Researcher: A phenylalanine on a strand, flanked by valine and leucine, marks this site on a transglutaminase from Betaproteobacteria. We start from a 63-residue helical minibinder.

Target sequence: MALAAQAHGAKAISGWQALRPVLTAALVQGEVARLQAINDFFNRRIVFRDDVQVWGQIDYWASPFETMGKGEGDCEDFALAKYFSLRAVGVAASRLRLVYVRAQMGGPGGPVQAHMVLAYYAQPDADPLILDNLISELRPASRRPDLTPVFSFNADGLWQGTGVQSAGDPLARLSRWRDALAKARAEGFPP

Starting binder: MSLEEELYEEFKKMTPRERWEYLSEFIDELQKVKDPEERERYERRLAIMIYLFLAFKFGDDPQ

Here is the predicted structure of the unmutated complex.
């Protein structure tokens, strides 16, 4: 991890120096405490940039050290960094989903936007806890009526909404997603 | 022309915002489908649409 952070510049090095004790402490805590610590870390450290093209014209599956090296990112960058960090502290992939949602902004009648959050399922049919770059509190999905799932995925599969696993393996056909998993693994984050 | 080829040509003509809207509105239509056989056809179409959405968004070359 230290060598991988050096490859992404001074912000990635300082980011890893700040993240390492958070991960170390999280390893000896219960899973909800791990969620809170990691959500807080990235929400405080990374500047959200909704209308800035951080990675050029095409979107990009950024690794945690790439995101920390930039110091800014979109909702997908936050969600992925949290996903990989939780995997690194022993949260099973089967308990985590990256969820593309429609997000109702600014209350009723406000604009609806595409957004990504991370969901944690304590059991397969649980009301999951939502990690969101837009709020600091972990809330169950039932308390997030502003979010409507469209599809969700993790390293193991893809689901329509949150329930029906998609036929075939759409993620297996995406070389950019495989590259992202390989980059995270090379940085020391298990997929 | 296969369903995937048909959908690819539709997605190719769209902007990134239009692709998201097309996908997310199709989810609303799927929720209205009650017949199990019709629902299965919608779910197969949706799997292709999700793949194409991600492929165009992240610069994969659709096969």
């Amino acid at each position: 991890m230290a060598l991988a952070a050096q490859a992404h510049g001074a912000k990635a090095i300082s980011g890893w120096q700040a993240l390492r004790p958070v991960l170390t402490a999280a390893l000896v805590q219960g899973e909800v405490a791990r969620l809170q610590a990691i959500n807080d870390f990235f929400n405080r450290r990374i500047v959200f940039r909704d209308d800035v093209q951080v990675w050029g014209q095409i979107d990009y599956w950024a690794s945690p050290f790439e995101t920390m090296g930039k110091g800014e990112g979109d909702c997908e960058d936050f969600a992925l960094a949290k996903y990989f960090s939780l995997r690194a502290v022993g949260v099973a992939a089967s308990r985590l989903r990256l969820v593309y949602v429609r997000a109702q902004m600014g209350g009723p009648g406000g604009p609806v936007q595409a957004h990504m959050v991370l969901a944690y399922y304590a059991q397969p049919d649980a009301d999951p806890l939502i990690l969101d770059n837009l709020i600091s509190e972990l809330r169950p999905a039932s308390r997030r009526p502003d979010l409507t799932p469209v599809f969700s995925f993790n390293a193991d599969g893809l689901w329509q909404g949150t329930g029906v696993q998609s036929a075939g393996d759409p993620l297996a056909r995406l070389s950019r997603w495989r590259d992202a998993l390989a980059k995270a693994r090379a940085e020391g984050f298990p997929p | 022309m296969s369903l995937e080829e048909e959908l690819y040509e539709e997605f190719k003509k769209m902007t990134p915002r239009e692709r998201w809207e097309y996908l997310s509105e199709f989810i609303d239509e799927l929720q209205k489908v009650k017949d199990p056989e019709e629902r299965e056809r919608y779910e197969r179409r949706l799997a292709i649409m999700i793949y194409l959405f991600l492929a165009f968004k992240f610069g994969d070359d659709p096969q």

Modeller: All structures and outcomes here are computed, not measured. Changes are always in the binder, and the residues they touch are the target's.

Researcher: Take E to K at position 4, I to S at 27 and E to R at 43. E4 forms a salt bridge with R173, I27 rests on V150 and E43 hydrogen-bonds to Q160. Should this mutant bind worse than the start?

Modeller: No, it is predicted to bind better and becomes the current lead. K4 loses the bridge and S27 only grazes V150, but R43 reaches Q165 and hydrogen-bonds to the S166 backbone. That reach may help, though no change is isolated.

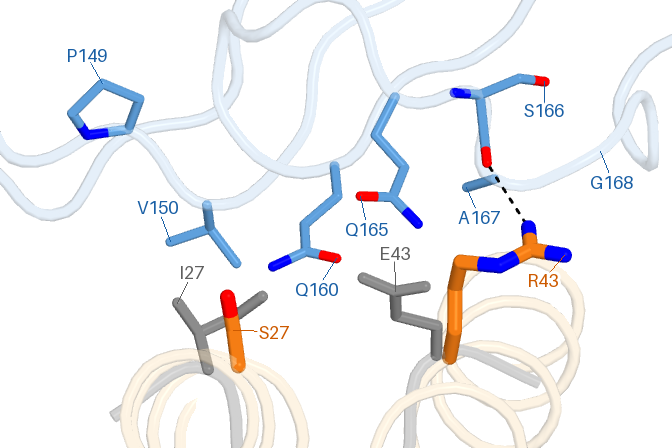
Positions 43 (E to R) and 27 (I to S) near target V150, Q160 and S166, with old side chains gray, new ones orange and target residues blue. These views use one predicted model apiece and draw its polar contacts as dashes; the discussion ignores those that don't recur across predictions.

Researcher: Categorise L to N at position 30, R to N at 39 and R to Y at 43. L30 brushes Q160, R39 has no steady partner and R43 holds Q165 and S166.

Modeller: Affinity-reducing, by prediction. The asparagines add no contacts, and Y43 trades the S166 hydrogen bond for one to Q160. Flexible arginine may suit this polar loop better.

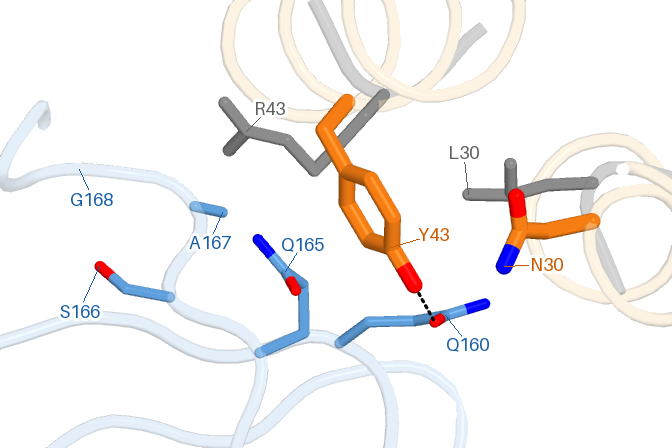
Positions 43 (R to Y) and 30 (L to N) beside target Q160, Q165 and S166.

Researcher: Evaluate L to Y at position 30, by Q160, with Y to R at 51, which lies against P170, R173 and L174.

Modeller: It probably underperforms the current lead. Y30 makes only glancing contact, while R51 bonds to the A167 backbone and abandons the old packing. That helical patch seems to prefer a ring to another positive charge.

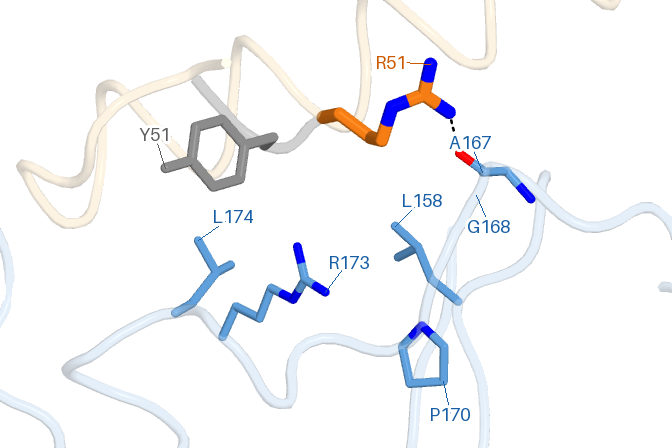
Position 51 (Y to R) with target A167, P170, R173 and L174.

Researcher: Next, L to E at position 23, F to Y at 58 and D to N at 60. L23 touches F151, F58 covers D59 through W61, and D60 hydrogen-bonds to S175 and the R176 backbone. Weaker or stronger?

Modeller: Much weaker in the prediction, with no reliable placement, so new contacts cannot be read. Burying a carboxylate against F151 could be costly, as could removing the charge of D60.

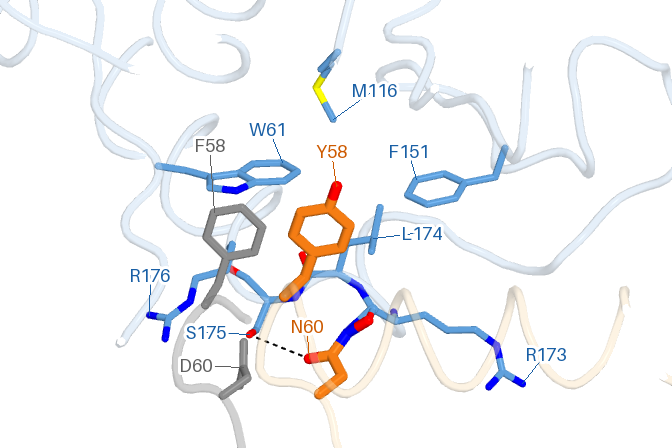
Positions 58 (F to Y) and 60 (D to N) near target W61, S175 and R176.

Researcher: Does F to L at both positions 56 and 58 leave binding unchanged? F56 skims I58, and F58 sits on D59, Y60 and W61.

Modeller: No, predicted binding drops sharply. L56 still skims I58, but L58 leaves D59 and Y60 for R176, keeping W61. Leucine probably cannot cover that loop as a ring does.

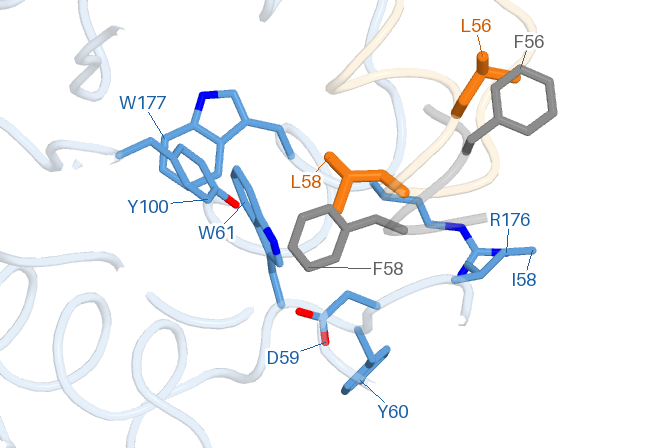
Positions 58 and 56 (both F to L) by target I58, D59, Y60 and W61.

Researcher: Now W to F at position 20, L to W at 30 and I to V at 50. W20 spans Y100 through R102, A114 and V150; L30 brushes Q160; I50 meets F151 and L158. Should this bind worse?

Modeller: No, it should bind better and is our new lead. F20 adds W55, W30 lies on Q160 and Q165, and V50 keeps its partners. Binder S27 now hydrogen-bonds to V150 and Q160, suggesting a closer fit along the strands.

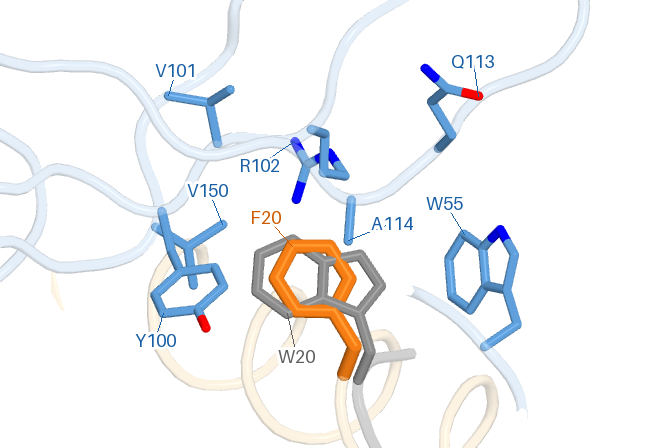
Position 20 (W to F) among target W55, Y100, R102 and V150.

Researcher: Categorise L to E at position 23, R to P at 39 and F to L at 53. L23 meets F151, R39 now bonds to Q165, and F53 touches Y100 and F151.

Modeller: Predicted to be strongly affinity-reducing, again without a trustworthy pose. The recurrence of E23 makes charge beside F151 suspect, but proline can disrupt a helix and L53 removes a ring.

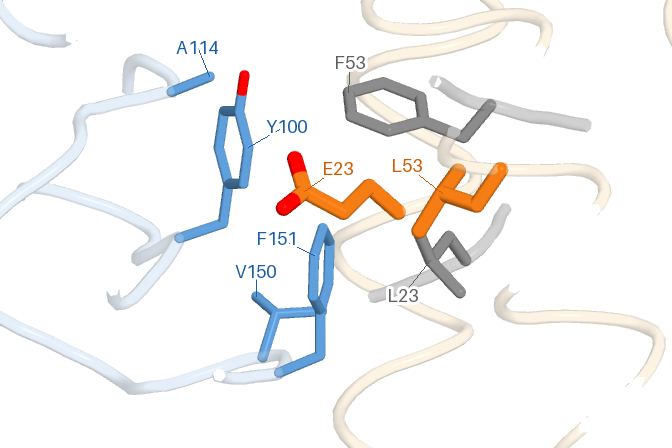
Positions 23 (L to E) and 53 (F to L) near target Y100 and F151, with the mutant overlaid on the earlier pose.

Researcher: Evaluate D to W at position 28, L to T at 46 and D to S at 60. D28 pairs with R102, L46 touches Q160 and D60 grips L174 through R176.

Modeller: It probably falls far below the current lead. T46 gains a hydrogen bond to Q160, but W28 finds no steady partner and S60 hardly reaches its site. The aspartates likely matter, one balancing arginine's charge, the other accepting hydrogen bonds.

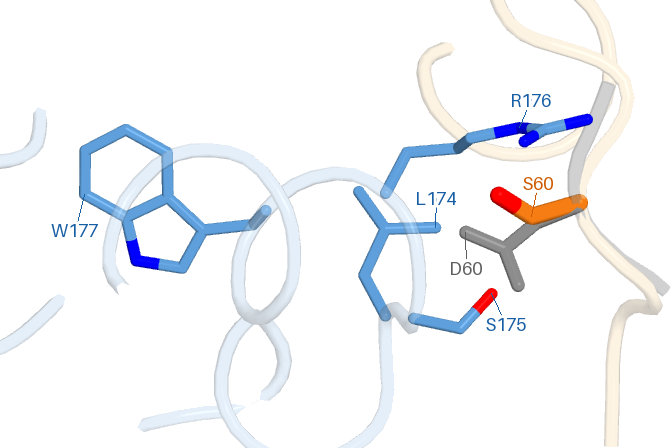
Position 60 (D to S) beside target L174, S175 and R176.

Researcher: Does R to Y at position 43, with V to Y at 50, weaken or strengthen binding? R43 rests on S166 and A167, V50 on F151 and L158.

Modeller: It is predicted to weaken it. Both tyrosines add packing and hydrogen bonds, yet binder S24 loses its bond to R102 and S27 its bond to V150. Y50, now bonding to V150 itself, may crowd out the neighbouring helix.

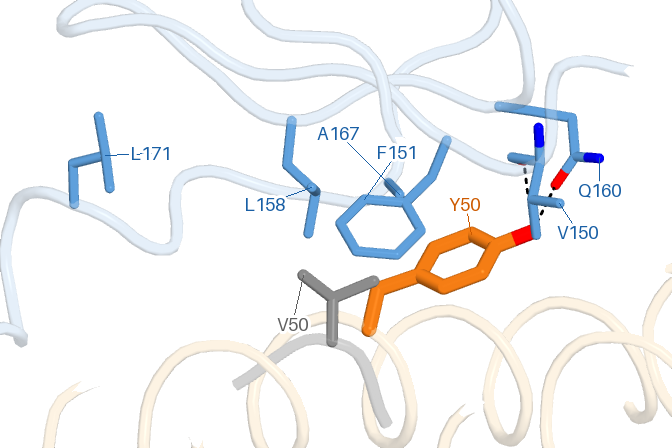
Position 50 (V to Y) among target V150, F151, L158 and Q160.

Researcher: Consider P to T at position 16, F to W at 20 and F to Y at 58. P16 touches W55, F20 spans W55 to V150, and F58 covers D59 through W61. Is binding unchanged?

Modeller: Yes, about the same by prediction, so the lead stays. T16 bonds to the W55 backbone, W20 keeps the same partners and Y58 adds a bond to Y100. Either ring seems acceptable at 20 and 58.

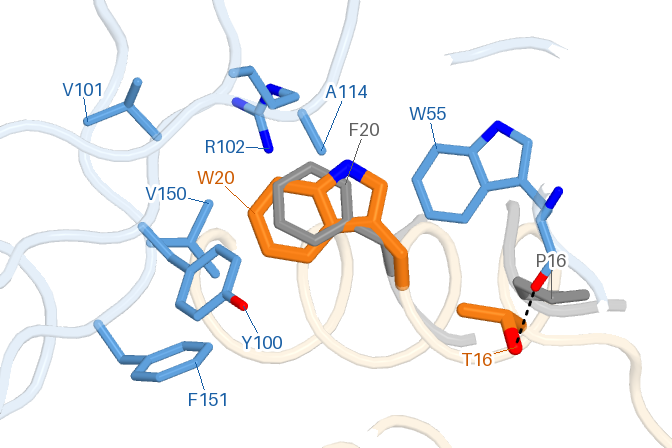
Positions 20 (F to W) and 16 (P to T) near target W55, Y100 and R102.

Researcher: Take S to M at position 24, S to L at 27 and V to I at 50. S24 bonds to R102, S27 to V150 and Q160, and V50 meets F151 and L158. Should this bind worse?

Modeller: Yes, far worse, as modelled. All three still pack, but the serines' hydrogen bonds vanish. Since I50 appears in earlier leads, I suspect the larger, nonpolar replacements for serine.

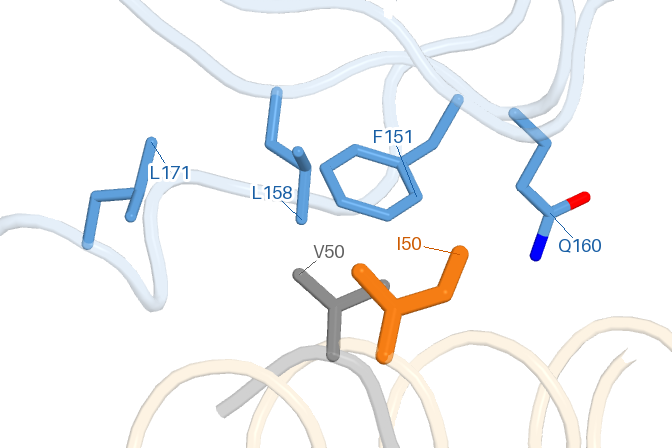
Position 50 (V to I) by target F151, L158 and Q160.

Researcher: Categorise S to E at position 27, Y to I at 51 and L to I at 54. S27 holds V150 and Q160, Y51 covers P170, R173 and L174, and L54 nestles among W61, Y100, L171 and L174.

Modeller: Strongly affinity-reducing in the prediction, and the binder shifts. E27 moves to R102, I51 makes scant contact, and I54 leaves W61 and Y100 for F151 and L158. Shape, beyond hydrophobicity alone, probably matters here.

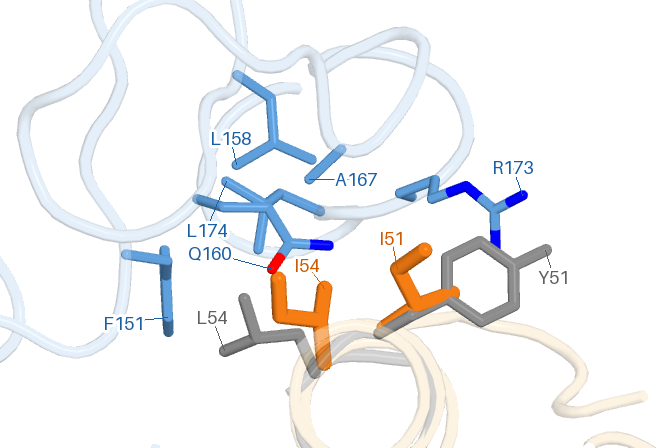
Positions 54 (L to I) and 51 (Y to I) near target F151, R173 and L174, with the old binder overlaid on the new pose.

Researcher: Evaluate R to Y at position 17, V to I at 50 and F to T at 58. R17 contacts W55 and the V112 backbone, V50 meets F151 and L158, and F58 covers D59 through W61.

Modeller: It probably underperforms badly. Y17 only grazes V112, I50 swaps L158 for Q160, and T58 deserts its loop for R176. As with leucine, losing the ring at 58 is a plausible cause.

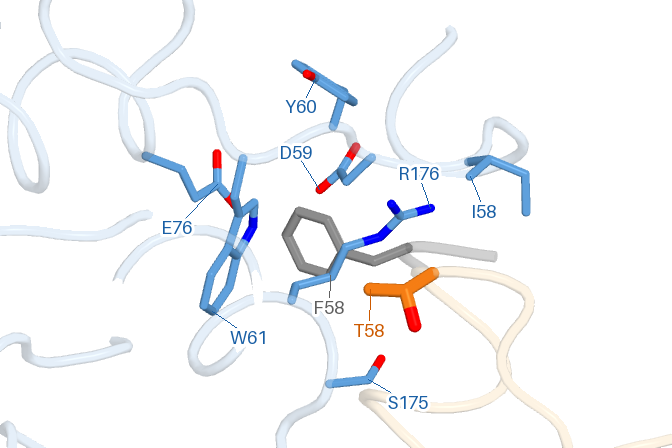
Position 58 (F to T) with target D59, Y60, W61 and R176.

Researcher: Now P to D at position 16, F to V at 26 and F to Y at 58. P16 touches W55, F26 has no steady partner and F58 lies on D59 through W61. Weaker or stronger?

Modeller: Neither; predicted binding is steady, and the lead stays. D16 sits near the like-charged D59, V26 remains uninvolved, and Y58 keeps its packing while bonding to E76 and Y100. Gains and losses may cancel.

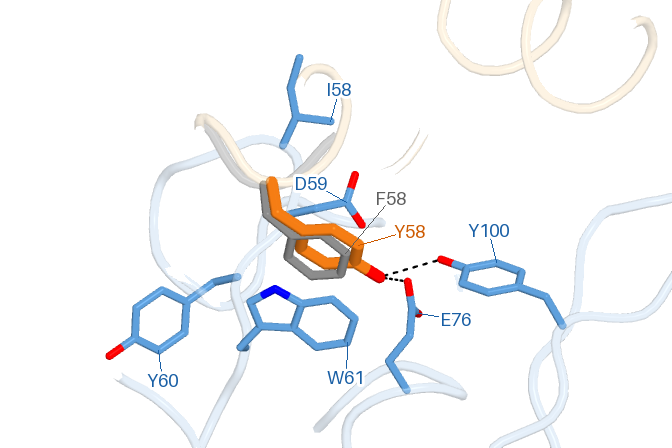
Position 58 (F to Y) among target W61, E76 and Y100.

Researcher: Does L to V at position 23, on F151, with L to F at 46, on Q160, leave binding unchanged?

Modeller: No, predicted binding goes up, so both changes are kept. V23 retains F151, while F46 touches F151 and A167 as well as Q160. The ring plausibly fills spare room, although the pair comes together.

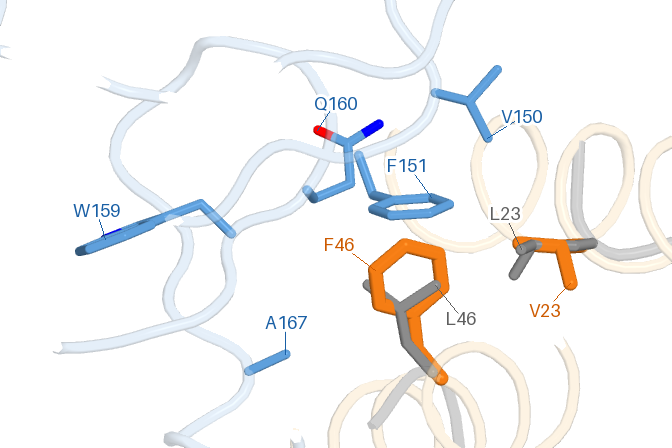
Positions 46 (L to F) and 23 (L to V) around target F151, Q160 and A167.

Researcher: Which design is best overall?

Modeller: That last mutant, predicted to bind far better than the start, with a confidently modelled interface.

Final binder: MSLKEELYEEFKKMTPRERFEYVSEFSDEWQKVKDPEERERYRRRFAIMVYLFLAFKFGDDPQ

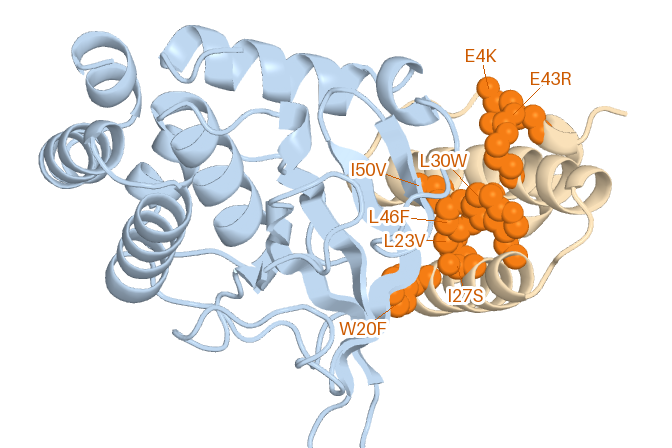
The final complex, target pale blue and binder pale orange, with side chains that differ from the start as orange spheres.

Researcher: What does this target want from a binder?

Modeller: The predictions favor nonpolar cover around target F151 and Y100: compact binder residues at 23 and 50, leucine at 54, and rings at 20, 46 and 53. Further rings at 30, 51 and 58 cover target Q160, the P170 helix and the W61 loop. At the rim, they favor binder serines at 24 and 27, arginine at 43, and aspartates at 28 and 60, facing target R102 and S175 respectively.

They argue against charge at binder position 23, bulk at 24, 27 or 50, and losing the rings at 51 or 58. These preferences are inferred from grouped changes, and extra contacts alone do not guarantee better predicted binding.